# Fitting a nanobody to a HAD family hydrolase

How can a binder cover a surface that mixes flexible charged side chains, exposed backbone and nonpolar patches? Polar groups stripped of water need new partners, while nonpolar groups need a close fit. This is the problem posed by a site of helices, loops and a strand on a HAD family hydrolase from Paenibacillus.

Target: MTVLEIKGHSIPCRGLLFDKDGTLLHFMALWGGWADYILRDMEQRLAVMGAGFTVPVEKVLGTIHNPQGRVRSYDLKGPLAMATAEETNGLLAWQLYAAGVPWNEAILQVQQITNQAMFEIRSQKPAFPMPGLQNLLDACRDGGIPVAVVTSDTTDSANEHLDWMGLSSYFHAVIGRDGVKNGKPHPEMVLHACAKMGIRPEEAVVIGDSNGDMQMAKQAGCRLAVGLYQEEGPAEHLIDADLVISDYNEITIKA

Starting nanobody: QVQLQESGGGLVQAGGSLRLSCAASEHSYTIAVTGWFRQAPGKEREFVAAIIWSVGSTYYADSVKGRFTISRDNAKRTQYLQMSSLKPEDTAVYYCAALEYGLYTSSRNDYDYWGQGTQVTVSS

All structures and outcomes are computed, not measured, with changes in binding reflecting how a structure prediction model rates each variant's interface. Numbering is sequential along each chain, not an antibody scheme. Every swap is in the nanobody, and each variant is compared with its parent, the best design so far.

## CDR2 and CDR3

Problem: What happens with I52T in CDR2 and L99E in CDR3?

Solution: The pair is predicted to weaken binding. T52 packs against target Q124 as isoleucine did, and E99 forms salt bridges with target R70 and R72, which leucine only grazed. Backbone hydrogen bonds shift: binder Y101 trades target R72 for G33, binder D110 gains R70, and binder G102 loses Q124. The rearrangement may outweigh the charge pairing, though either swap could be responsible.

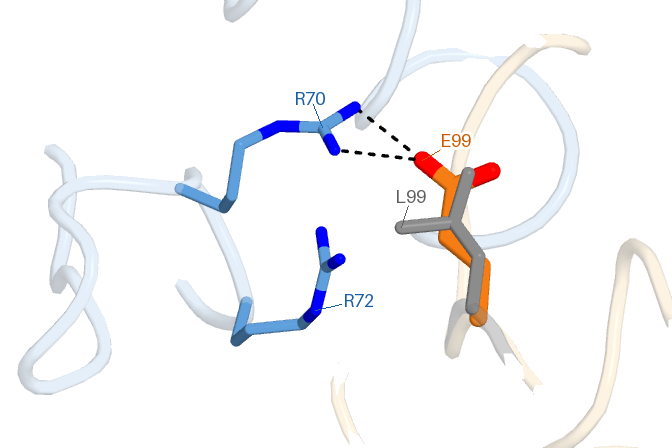
L99E beside target R70 and R72, with the old side chain gray, the new one orange and target residues blue. Only one of the repeated predictions is pictured each time, with dashes for its possible hydrogen bonds; the text follows the consensus of the predictions, so the two can differ.

Problem: How does S54I in CDR2 fare with L103Y and D112H in CDR3?

Solution: The modelled interface deteriorates sharply, leaving no reliable pose. In the parent, S54 hydrogen-bonds to the target's Q124 backbone, L103 nestles among target G33, Y37, E120, I121 and Q124, and D112 pairs with target R72. Isoleucine lacks the hydroxyl, tyrosine may crowd the helices, and histidine gives up the negative charge.

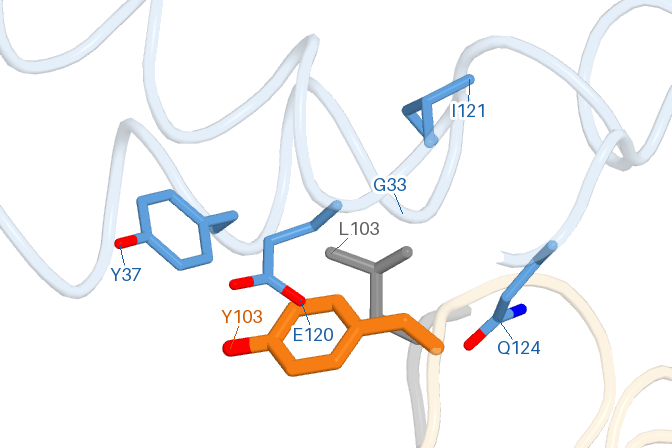
L103Y, laid onto the parent's pose, among target G33, Y37, E120, I121 and Q124.

Problem: What follows from Y101G and Y104F, both in CDR3?

Solution: They are expected to hurt badly, and the model cannot place the nanobody with confidence. Glycine removes the ring lying against target M28, A29 and R72, and may loosen the loop. Y104 bonds to target Q124 through its backbone, which phenylalanine retains, so Y101G is the likelier cause.

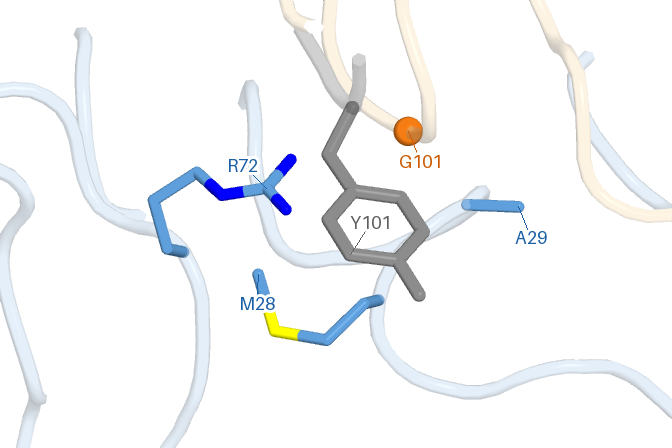
Y101G near target M28, A29 and R72.

Problem: What about S54K, Y104R and D112H together?

Solution: Predicted binding is far weaker, with no dependable pose. The swaps replace a small hydrogen-bond partner for the target's Q124 backbone, a CDR3 aromatic ring and an acid paired with target R72. Added positive charge plausibly suits a site bearing arginines and lysine poorly.

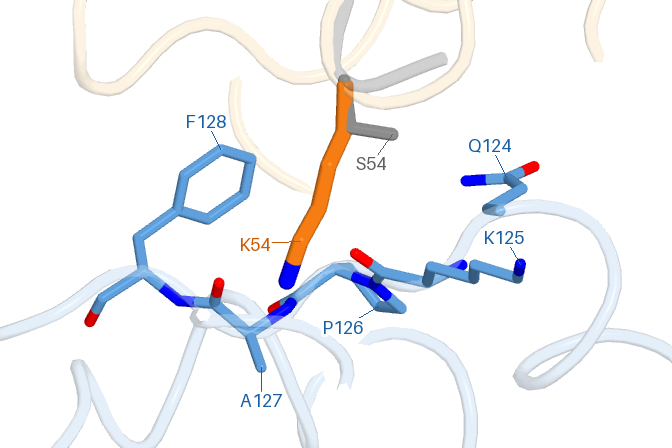
S54K, laid onto the parent's pose, beside target Q124 through F128.

Problem: How do L103N and N109S in CDR3 affect the design?

Solution: The modelled interface deteriorates greatly and its geometry becomes uncertain. N109 only brushes target Q68, whereas L103 fills space between target helices. A shorter, polar asparagine probably replaces that nonpolar packing poorly, although the swaps are not separated.

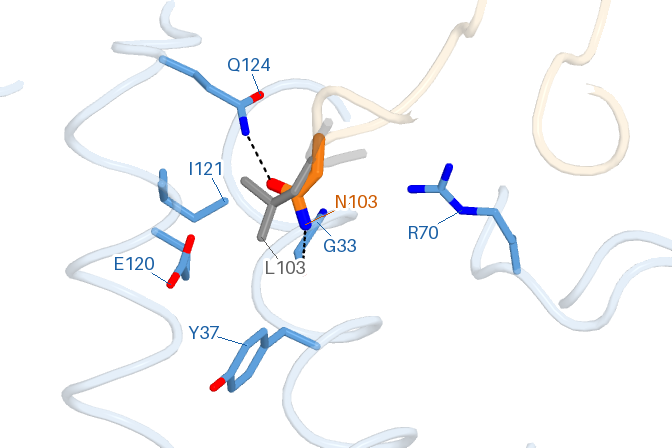
L103N amid target G33, Y37, R70, E120, I121 and Q124.

Problem: What comes of S54N in CDR2 with Y101F in CDR3?

Solution: This pair is predicted to strengthen binding, and the variant becomes the parent. N54 still rests against target F128 but hydrogen-bonds to the backbone of K125 instead of Q124. F101 keeps the tyrosine's packing, adds target H26 and moves its backbone bond from R72 to R70. Binder L99 settles against R70, while binder G102 and D112 lose hydrogen bonds to target Q124 and N66. The tyrosine hydroxyl seems dispensable, but neither swap can claim the gain alone.

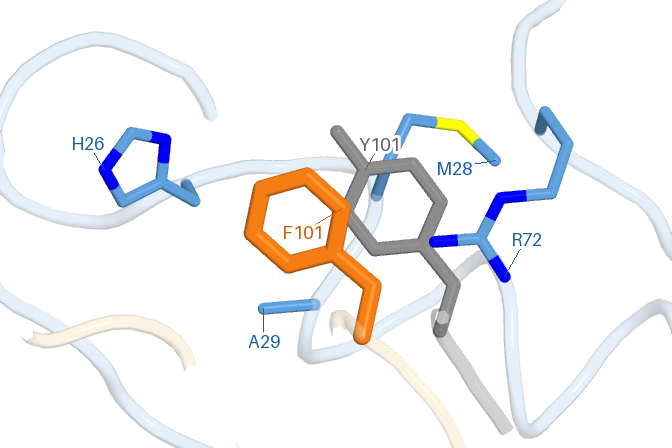
Y101F against target H26, M28, A29 and R72.

Problem: What do L99P and L103D do within CDR3?

Solution: They are expected to hurt severely, and no convincing pose emerges. Proline constrains the backbone where L99 leaned on target R70. Aspartate puts a charge into leucine's packing site near target E120, where dehydration and repulsion could both be costly.

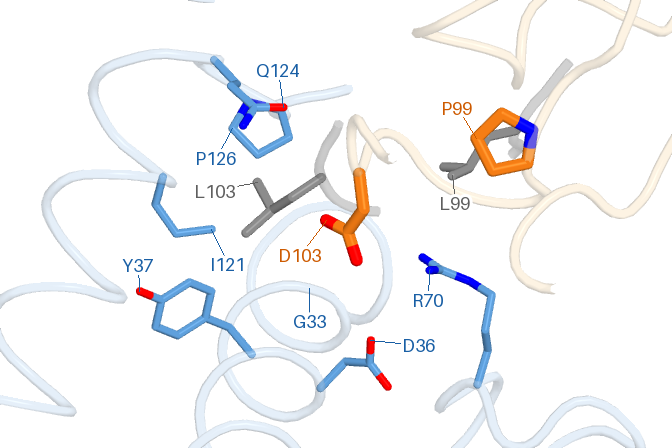
L103D and L99P, laid onto the parent's pose, with target G33, Y37, R70, I121 and Q124.

Problem: What is the effect of N54G alone in CDR2?

Solution: It is predicted to weaken binding. Glycine loses both the hydrogen bond to the target's K125 backbone and the packing on F128, while binder G102 regains its bond to target Q124. This isolated swap suggests that the side chain at 54 contributes to the interface.

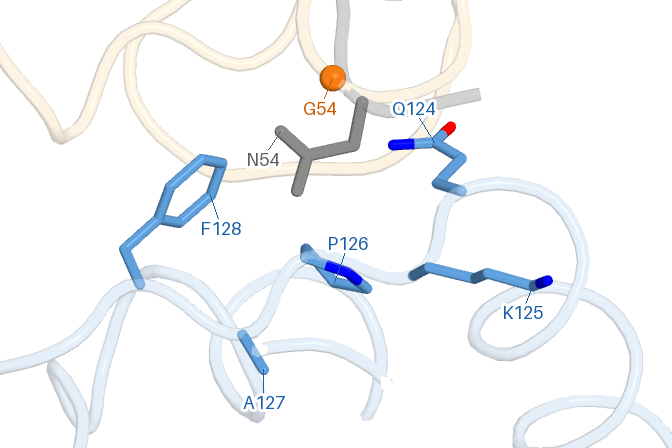
N54G beside target Q124 through F128.

## CDR1 and the neighboring loops

Problem: How does the design respond to Y29R, V55P and G102Q, one in each CDR?

Solution: The modelled interface deteriorates drastically, with no trustworthy placement. Binder Y29 only skims target F128, but V55 packs against target Q124 and K125, and proline could distort its loop. G102 lies close to target A29, G33, R70 and Q124, perhaps leaving no room for glutamine. The individual effects remain unresolved.

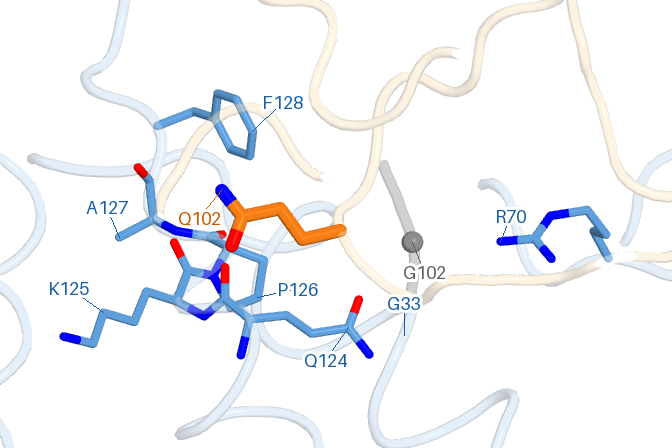
G102Q, laid onto the parent's pose, near target G33, R70 and Q124 through F128.

Problem: What results from T30F in CDR1 with F101S and L103Q in CDR3?

Solution: Binding is predicted to weaken greatly, and the pose is unresolved. Phenylalanine adds bulk where T30 meets target H26. Meanwhile, polar side chains replace both F101 and L103, probably stripping much of CDR3's nonpolar contact with the target helices.

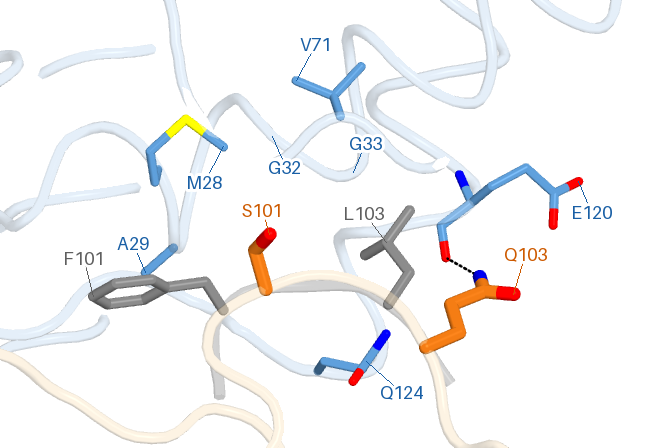
F101S and L103Q near target M28, A29, G33, E120 and Q124.

Problem: What if F101S is paired with I31F in CDR1?

Solution: The combination is expected to hurt. F31, like isoleucine, scarcely reaches target F128. S101 keeps contact with target A29 and hydrogen-bonds to R72, but loses H26 and M28, while binder L103 slips from target G33 and Q124. The ring may therefore help seat the loop. Since a pose survives here, F101S alone probably does not explain the previous collapse.

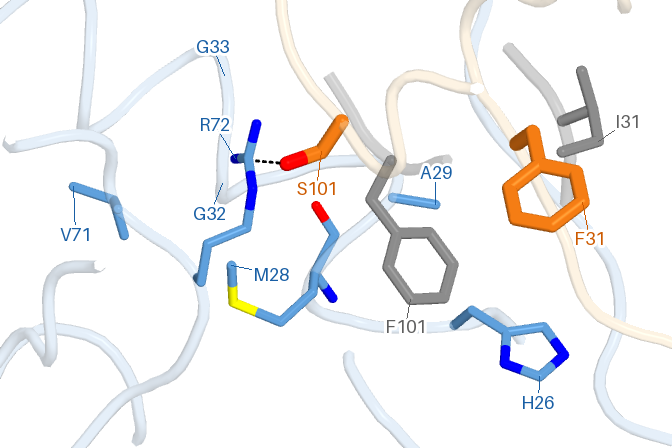
F101S and I31F, shown with target H26, M28, A29 and R72.

Problem: What does A32N alone do in CDR1?

Solution: The modelled interface improves, and this swap is carried forward. N32 packs against target F128, as alanine did. The new contacts appear in CDR3: E100 gains a backbone bond to target R70 and a salt bridge with R72, and D112 pairs with R70. The benefit may come from a subtle repositioning of the nanobody, since local contacts do not explain it.

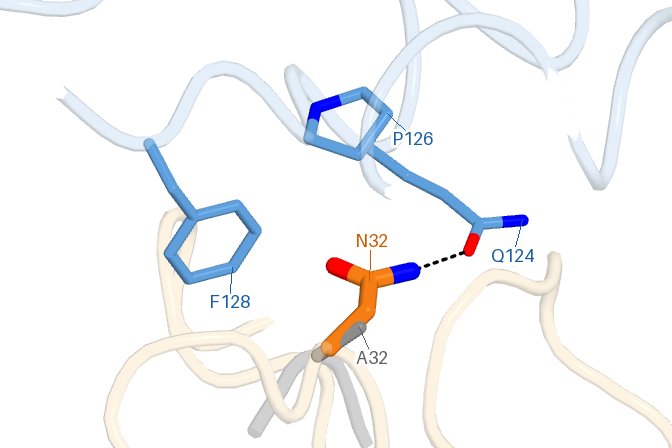
A32N beside target Q124, P126 and F128.

## The CDR3 flanks and CDR2

Problem: How do L99Y and D110N in CDR3 fare?

Solution: They are predicted to weaken binding substantially. Y99 makes only glancing contact with target R70, where leucine packed. N110 keeps its contacts with R70 but, being neutral, loses the salt bridge to target R40. Binder E100 also loses its bonds to R70 and R72. Lost charge, added bulk or both could be responsible.

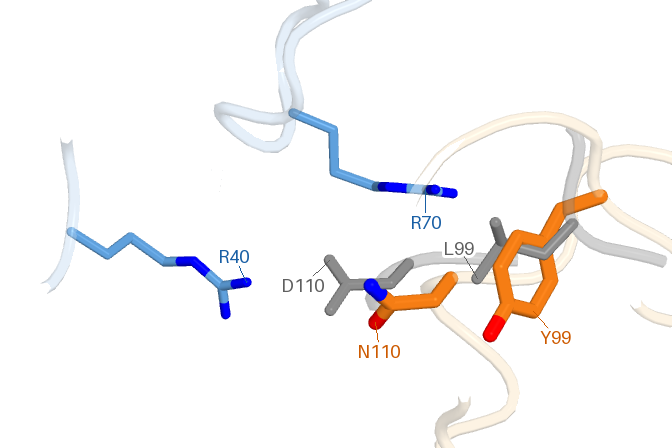
D110N and L99Y near target R40 and R70.

Problem: What happens with W53K in CDR2 plus E100Q and S107D in CDR3?

Solution: The set is expected to help, and all three swaps are kept. K53 just brushes target F128, where tryptophan had no steady contact, and position 107 makes no lasting contact before or after. Q100 packs against target R72, giving up glutamate's salt bridge and backbone bonds. Binder D110 trades its backbone bond to R70 for a salt bridge, and binder F101's backbone bond returns to R72. These exchanges do not clearly explain the gain.

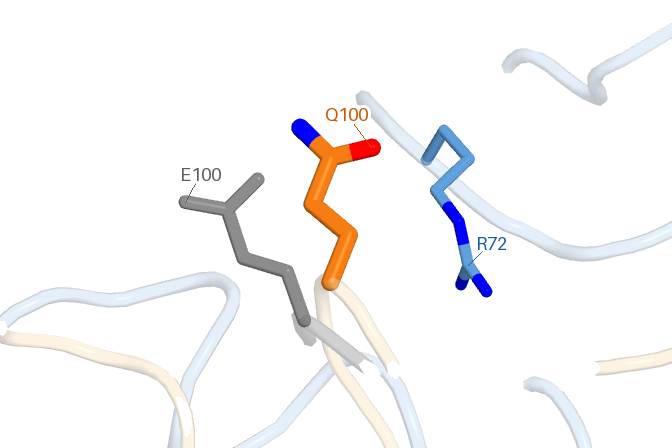
E100Q beside target R72.

## The whole interface

The best design carries A32N, W53K, S54N, E100Q, Y101F and S107D. Its interface is confidently modelled, and its predicted binding is far stronger than the starting nanobody's.

Final nanobody: QVQLQESGGGLVQAGGSLRLSCAASEHSYTINVTGWFRQAPGKEREFVAAIIKNVGSTYYADSVKGRFTISRDNAKRTQYLQMSSLKPEDTAVYYCAALQFGLYTSDRNDYDYWGQGTQVTVSS

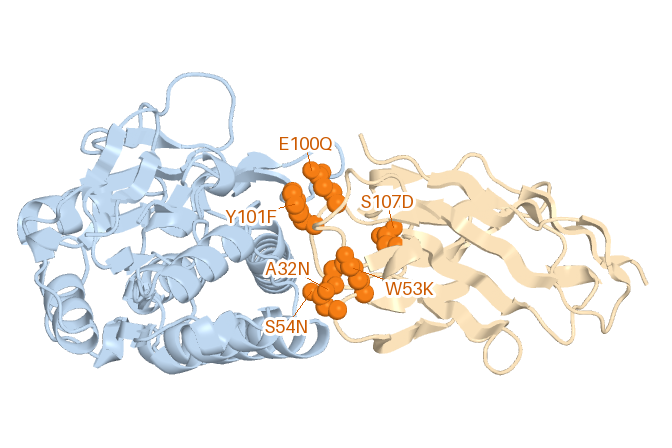
The final complex, with the target pale blue, the nanobody pale orange and side chains that differ from the start as orange spheres.

The predictions favor a nonpolar center in CDR3: phenylalanine at 101 against target H26, M28, A29 and R72, and leucine at 103 against target G33, E120, I121 and Q124. Glycine at 102 lies between them.

Along the target's Q124 to F128 loop, they favor compact polar side chains. In the final model, binder N32 and N54 hydrogen-bond to the backbones of Q124 and K125 respectively, and both pack on F128. Binder Y29, T30, I52 and V55 add packing, and the Y104 backbone bonds to Q124.

Facing the target's arginines, the favored design keeps acids at 110, for R40 and R70, and at 112, for R72. More salt bridges are not automatically better in the model: the variant with E99 loses ground, while the one with neutral Q100 gains it.

The predictions argue against glycine at 54, shrinking 101, polar or bulkier replacements at 103, and neutralizing 110 or 112. Only the first of these cautions rests on an isolated swap, and the others are inferred from combinations.